# Reading an antibody interface on Pescadillo, edit by edit

The target is the BRCT domain of the Pescadillo homolog from Leishmania major: KVRELFRGLTFFISREVPAKHFALVINACGGRVATDYVPSNITHVVVDRPALPPGMKKHDQLEYVQPQYIFDCLNARLVLPVTGYRI

The starting binder is an antibody Fv: VH: QVQLVQSGAEVKKPGSSVKVSCKASGYTFTDRSISWVRQAPGQGLEYLGIIDPDDGDTNYNEKFKGRVTITADKSTSTAYMELSSLRSEDTAVYYCARRGDGGRKPFNPLGVWGQGTMVTVSS VL: DVVMTQSPLSLPVTLGQPASISCRSSQSIEDSNVPSFLYWFQQRPGQSPRRLIYKISNLDSGVPDRFSGSGSGTDFTLKISRVEAEDVGVYYCMQKRGWTFTFGQGTKLEIK

Predicted complex (target, then binder):
Amino acid sequence: KVRELFRGLTFFISREVPAKHFALVINACGGRVATDYVPSNITHVVVDRPALPPGMKKHDQLEYVQPQYIFDCLNARLVLPVTGYRI
Amino acid sequence: QVQLVQSGAEVKKPGSSVKVSCKASGYTFTDRSISWVRQAPGQGLEYLGIIDPDDGDTNYNEKFKGRVTITADKSTSTAYMELSSLRSEDTAVYYCARRGDGGRKPFNPLGVWGQGTMVTVSS
Amino acid sequence: DVVMTQSPLSLPVTLGQPASISCRSSQSIEDSNVPSFLYWFQQRPGQSPRRLIYKISNLDSGVPDRFSGSGSGTDFTLKISRVEAEDVGVYYCMQKRGWTFTFGQGTKLEIK
């Protein structure tokens, strides 16, 4: 159940986010972690800043979320609405 | 209310080009991508491409690459689709569509549709 | 490239009876290297398409609960529990693979 929580979702983790812990949680829940920012290959971008990093082009088909989104989804055992977690 | 209003029907000769407009209202134009889809008479739906109006970045269906050009004009909140080197098989209703909004529906494409523009290619 | 194959292509149904439309993808949406999602659209005669179902089984706003979607991998189904006159039209499945949309050829639902 929880191991399928993020099935079909692919996360890109911004440099300022502690990647090891978040990548482990994402992978354990069936999600993928992208190594490169290629918007057509990802669904979510995890950013711990008030604005996108310089040089990161925003795409409206991606969800840009705070890192807390991942743990709150895990705690709820549900992929939560991104409202309230967007940067 | 969110609306996409398209330009009127067109009749074109083979070898010419057509440019269909899609005027957006009821939201911030640069916040949402616009896709183009066509439907030949009695046939199914066929994706043409997508534009991000904020920076003009596009992605096209490979079948139409080289003939289709999608643009956006921020000042008029209008997207355009131009198809060149027209053939009779390009006769179709052309639709623009925007992703739907929000909340509990991430990755919500093609949620708002224009009324369609009939393009007829005949000699 | 992904091919979406619908069956049947024509579906005459008696009012009040169930209807079932199948959609098969040439490539599994679960094994894709890019994010892939499955949708259903309805197009009533003379109208623009309307999205019915997003992400396999989630009904869009305003869609009657007599519609349901299911499936996984390569095989997907749209069901109407009791067909009403307003359900006449063409139904399309669509796979969003990254930023590319591929439609099935459509299933025309008609009342017998």

Numbering runs sequentially along each chain rather than following an antibody scheme. The target site includes a stretch from P39 to H44, a mostly polar run from K57 to E63, and loop residues around V82. Broadly, VL meets the first stretch and VH the second, with VH CDR-H3 reaching across all three areas.

All structures and outcomes here are computed predictions, untested by experiment. Each variant is made from and compared with the baseline, the best design so far.

## 1. VL P35H

Q: Does VL P35H make the binder stick better?

A: No, predicted binding is far worse. In CDR-L1, the proline rests against target N41, I42 and T43. With histidine, the binder cannot be placed confidently, so a poor fit for the larger ring is only an inference.

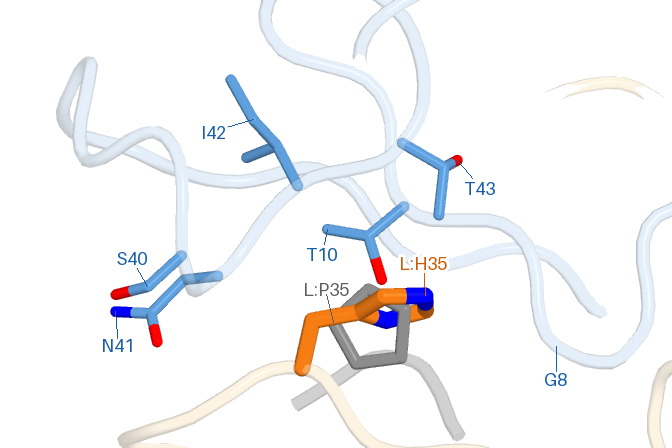
VL P35H beside target N41, I42 and T43, with the old side chain gray, the new one orange and target residues blue. These views use one predicted model apiece and draw its polar contacts as dashes; a bond that most other predictions lack is treated as absent in the text.

## 2. VL W99S

Q: What should we expect VL W99S to do to binding?

A: It is predicted to weaken it. This CDR-L3 tryptophan covers target P39, S40, H59 and Q61. Small, polar serine probably cannot fill that space, though the variant has no reliable pose to inspect.

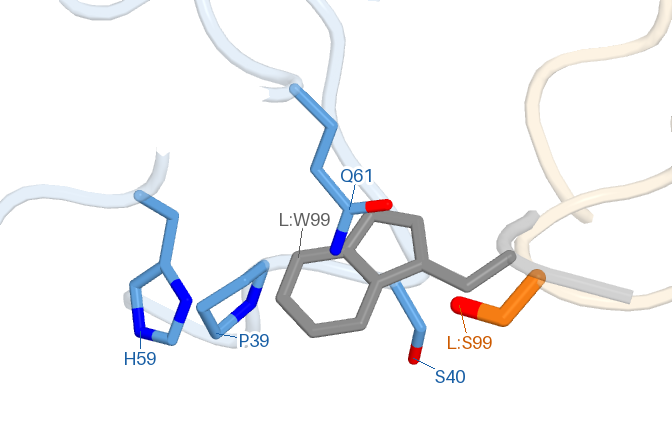
VL W99S with target P39, S40, H59 and Q61.

## 3. VH D57W

Q: How does VH D57W affect affinity?

A: Predicted affinity falls sharply. The CDR-H2 aspartate forms a salt bridge with target K57, which tryptophan cannot do. The variant's binding geometry is uncertain, and lost charge, added bulk or both could be responsible.

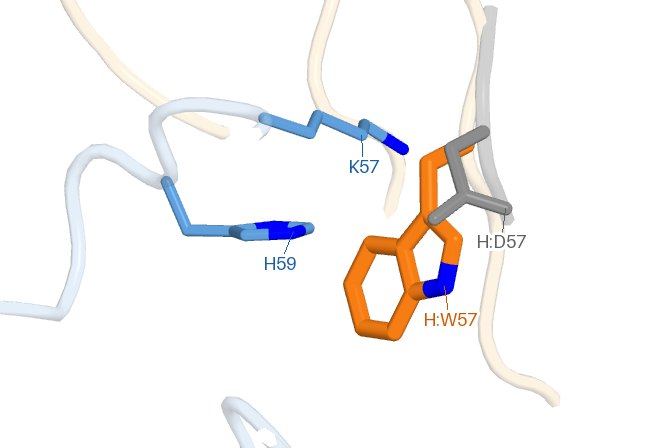
VH D57W laid onto the baseline's pose, with target K57 and H59.

## 4. VH D52E

Q: Does VH D52E improve binding, or is it a liability?

A: It greatly improves predicted binding and becomes the baseline. The CDR-H2 aspartate only grazes target K57, K58 and H59. Glutamate, one carbon longer, forms a salt bridge with target K57, lies against H59, and hydrogen bonds to H59 and the D60 backbone. Extra reach is a plausible explanation in this setting.

Other contacts shift too. VH R104 gains hydrogen bonds to the backbone of target V79 and L80, VH R99 loses its bond to the target D60 backbone, and VH F107 leaves target T43.

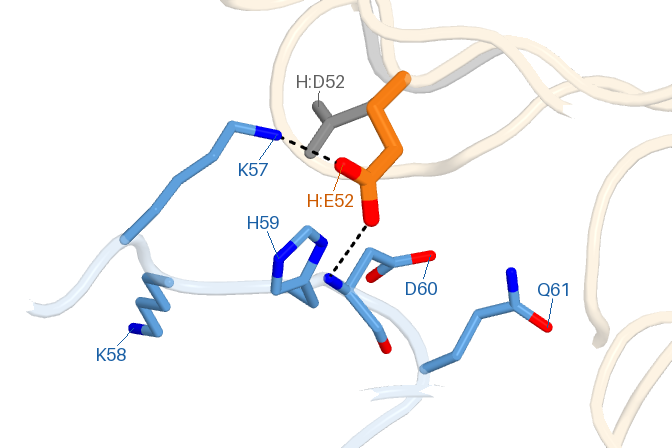
VH D52E with target K57, K58, H59 and D60.

## 5. VL P35G

Q: Does VL P35G give a tighter hold on the target?

A: No, modelled binding is much worse, and no trustworthy pose emerges. Glycine removes the ring that meets target N41, I42 and T43 and loosens the backbone. Together with the histidine result, this suggests that proline's compact shape and rigidity matter.

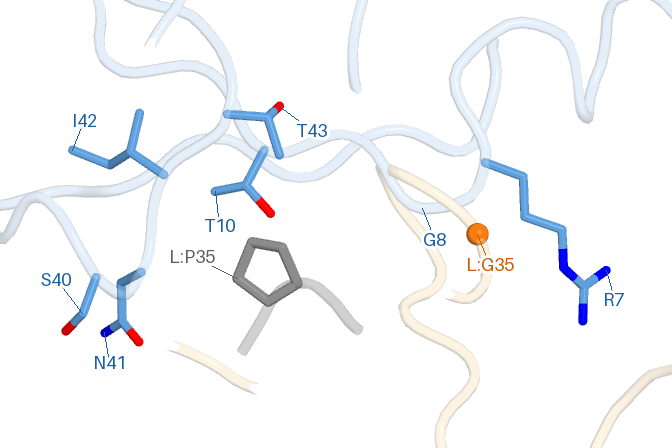
VL P35G laid onto the baseline's pose, with target N41, I42 and T43.

## 6. VH R104D

Q: What, if anything, should VH R104D do to binding strength?

A: It is predicted to strengthen it, and the edit is carried forward. The CDR-H3 arginine touches target V79 and V82 and hydrogen bonds to the backbone of V79 and L80. Aspartate gives up those bonds and sits against target V82 and E63, despite sharing E63's negative charge.

These contacts do not readily explain the gain. One possible contribution is that neighbouring VH K105 no longer sits near the like charge of target K58.

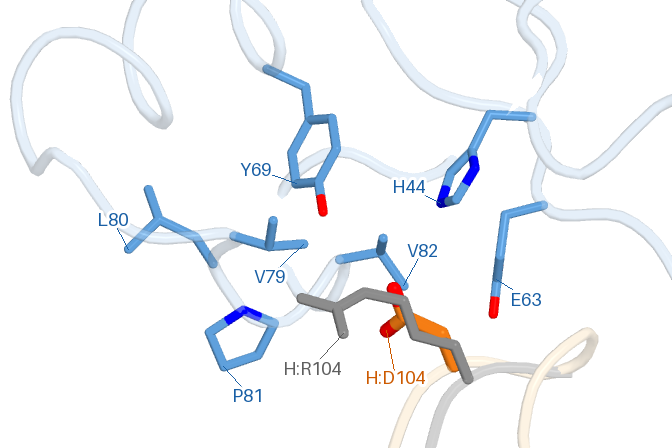
VH R104D with target E63, V79, L80 and V82.

## 7. VL N33W

Q: What is the effect of VL N33W on affinity?

A: There is no discernible effect on predicted affinity. The CDR-L1 asparagine skims target R32 and N41, and tryptophan merely brushes R32, so the extra bulk finds little to do. A salt bridge between VL E30 and target R7 also disappears. The baseline stays.

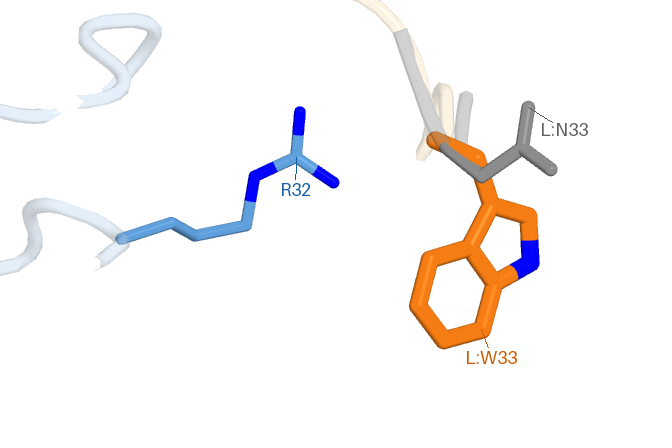
VL N33W with target R32.

## 8. VH D31N

Q: Is VH D31N a help or a liability?

A: Neither; it is predicted to be neutral and is not kept. Aspartate and asparagine at this CDR-H1 position both scarcely reach target D60, probably too remote for removing the negative charge to matter.

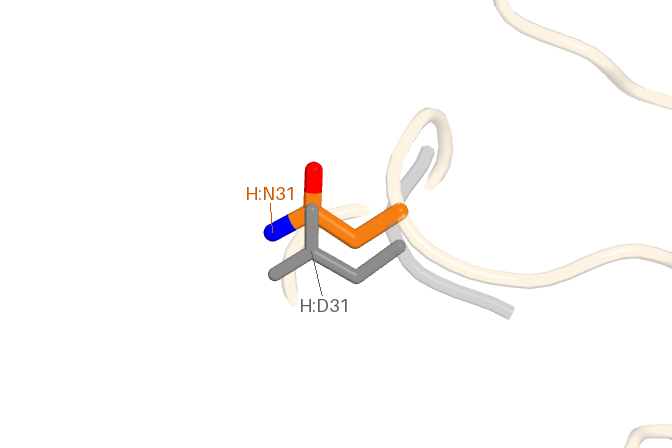
VH D31N, with no target residue close enough to draw.

## 9. VH I50N

Q: Does VH I50N help the binder stick?

A: No, predicted binding stays roughly where it was. In CDR-H2, isoleucine makes only marginal contact with target Q61, and polar asparagine gains no hydrogen bond there. The baseline is unchanged.

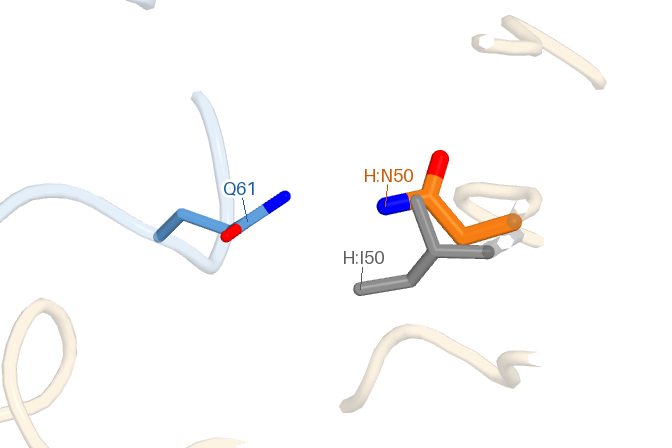
VH I50N with target Q61.

## 10. VH P106A

Q: What would we expect from VH P106A?

A: Probably nothing: computed binding is similar, so the baseline holds. The CDR-H3 proline contacts target T43 and E63, while alanine keeps only T43. Shifts elsewhere may compensate, including a new hydrogen bond from the VH G103 backbone to target R86.

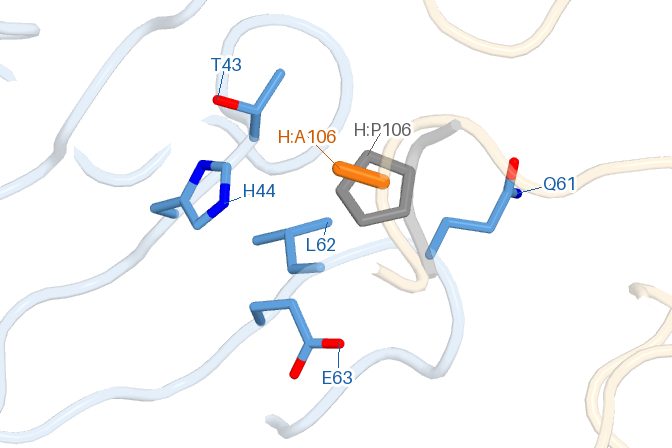
VH P106A with target T43, H44 and E63.

## 11. VH I50Y

Q: How does affinity respond to VH I50Y?

A: Predicted affinity hardly moves, and isoleucine stays. Tyrosine settles against target Q61, which isoleucine only grazes, while VL W99 loses contact with target L62. Filling a gap need not bring a net benefit.

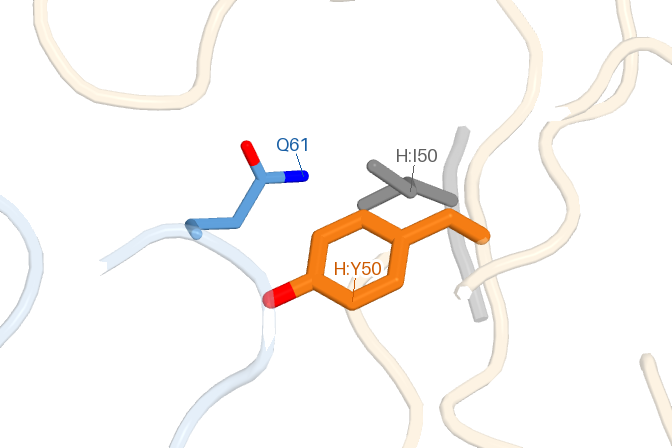
VH I50Y with target Q61.

## 12. VL W99M

Q: Does VL W99M improve binding or hurt it?

A: Neither, according to the prediction, so tryptophan remains. Methionine keeps the contacts with target P39, S40, H59 and Q61, losing only L62. Set beside serine's result on an earlier baseline, this suggests the position needs hydrophobic bulk, though not necessarily an aromatic ring.

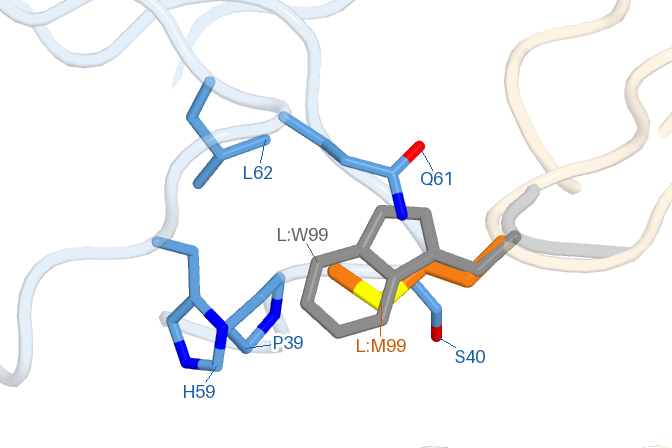
VL W99M with target P39, S40, H59, Q61 and L62.

## 13. VH D31K

Q: Does VH D31K make the binder hold on better?

A: No, modelled binding is about the same, and the edit is dropped. Lysine could in principle pair with target D60, but like aspartate it stays at the fringe and forms no salt bridge.

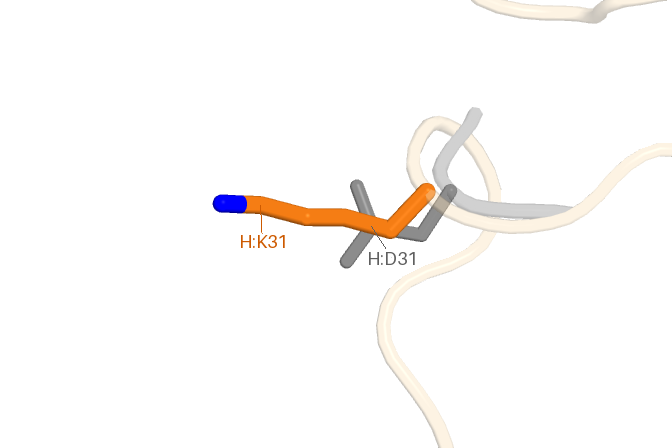
VH D31K, with no target residue near enough to show.

## 14. VH P106Q

Q: What is VH P106Q likely to do to binding?

A: It is predicted to weaken it. Glutamine keeps proline's contact with target T43 and adds a hydrogen bond to H44, but both it and VH D104 stop packing against target E63. Since alanine is tolerated, the longer polar side chain seems a likelier cause than the missing ring.

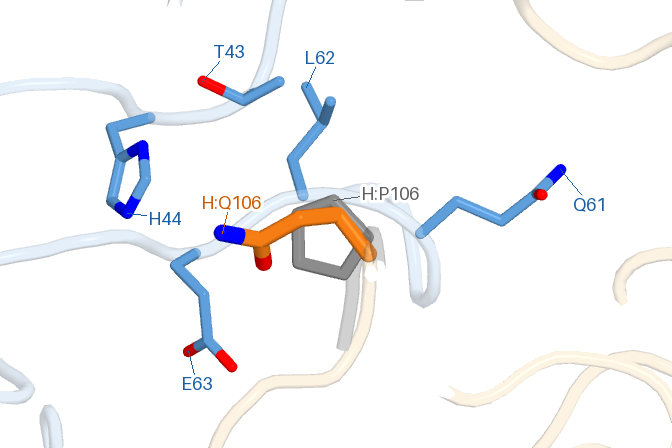
VH P106Q with target T43, H44 and E63.

## 15. VH K105A

Q: What effect does VH K105A have on affinity?

A: Predicted affinity increases, making this the baseline. The CDR-H3 lysine lies against target D60 and E63, but also near positively charged R86. Alanine touches target Q61 and E63 and preserves the hydrogen bond from its own backbone to E63.

Relief of charge repulsion may explain the gain, perhaps helped by a new hydrogen bond between VH D104 and the target V82 backbone. Meanwhile, VH E52 loses its bond to the target D60 backbone and sits near that residue's negative charge.

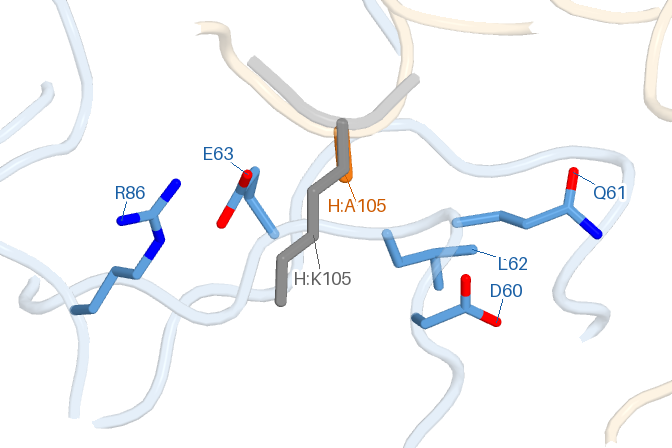
VH K105A with target D60, Q61, E63 and R86.

## 16. VH D104L

Q: Is VH D104L an improvement or a liability?

A: It is a predicted liability. Aspartate contacts target P81 and V82 and hydrogen bonds to the V82 backbone. Leucine rests against target E63 and V82, removing the like-charge pairing with E63 but losing that bond. With arginine also ranking below aspartate, a short polar side chain may suit this spot.

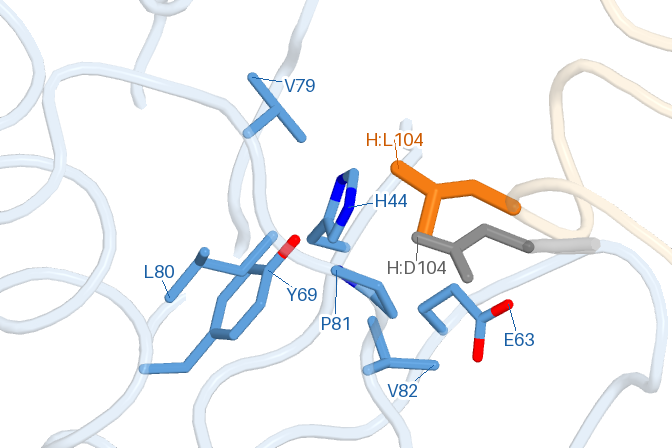
VH D104L with target E63, P81 and V82.

## 17. VH E52D

Q: Does VH E52D make the binder stick better?

A: No, predicted binding is roughly unchanged, so glutamate stays. Aspartate keeps the salt bridge with target K57, shedding both the H59 hydrogen bond and the like-charge approach to D60, which may offset each other.

This tempers variant 4. Aspartate now reaches target K57, which it only grazes in the starting design, so the value of extra length seems to depend on the surrounding residues.

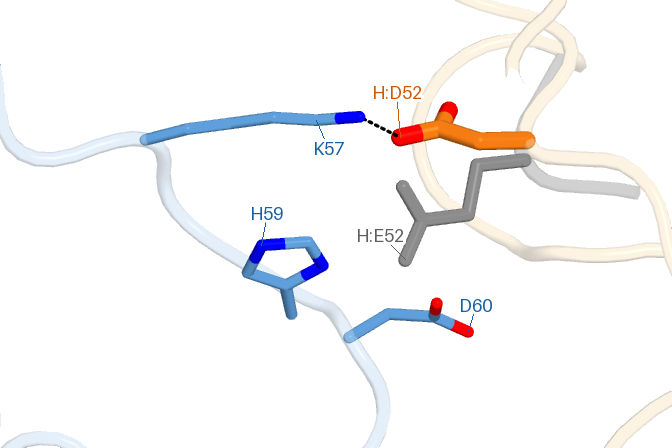
VH E52D with target K57, H59 and D60.

## The best design

Variant 15 is the overall best, carrying VH D52E, R104D and K105A: VH: QVQLVQSGAEVKKPGSSVKVSCKASGYTFTDRSISWVRQAPGQGLEYLGIIEPDDGDTNYNEKFKGRVTITADKSTSTAYMELSSLRSEDTAVYYCARRGDGGDAPFNPLGVWGQGTMVTVSS VL: DVVMTQSPLSLPVTLGQPASISCRSSQSIEDSNVPSFLYWFQQRPGQSPRRLIYKISNLDSGVPDRFSGSGSGTDFTLKISRVEAEDVGVYYCMQKRGWTFTFGQGTKLEIK

Its predicted binding is far better than the starting design's, and its interface is modelled with confidence.

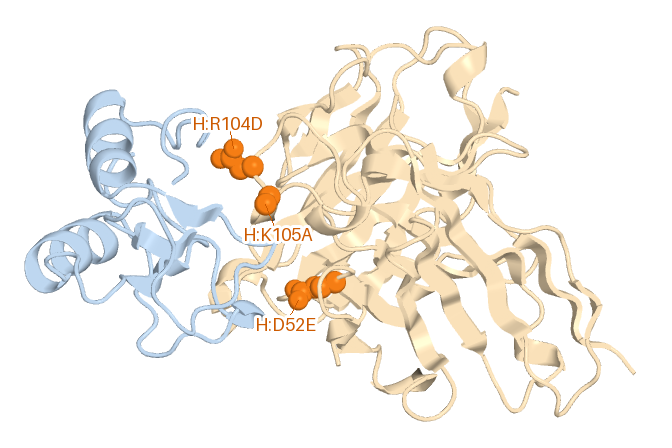
The final complex, with the target pale blue, the binder pale orange and side chains that differ from the start as orange spheres.

## What this target wants from a binder

The predictions favor acidic side chains around target K57, supplied by VH E52, D55 and D57. Either acid serves at VH 52 in the final setting, while tryptophan at VH 57 is one to avoid. VH S33 and R99 hold target D60 through polar contacts, though neither is varied here.

On VL, they favor proline at 35 against target N41 to T43, and a large hydrophobic residue, tryptophan or methionine, at 99. They disfavor histidine or glycine at VL 35 and serine at VL 99.

In CDR-H3, they favor compact side chains: aspartate over arginine or leucine at VH 104, alanine over lysine at VH 105, and proline or alanine over glutamine at VH 106. The edits tried at the margins, at VH 31, VH 50 and VL 33, make little difference to predicted binding.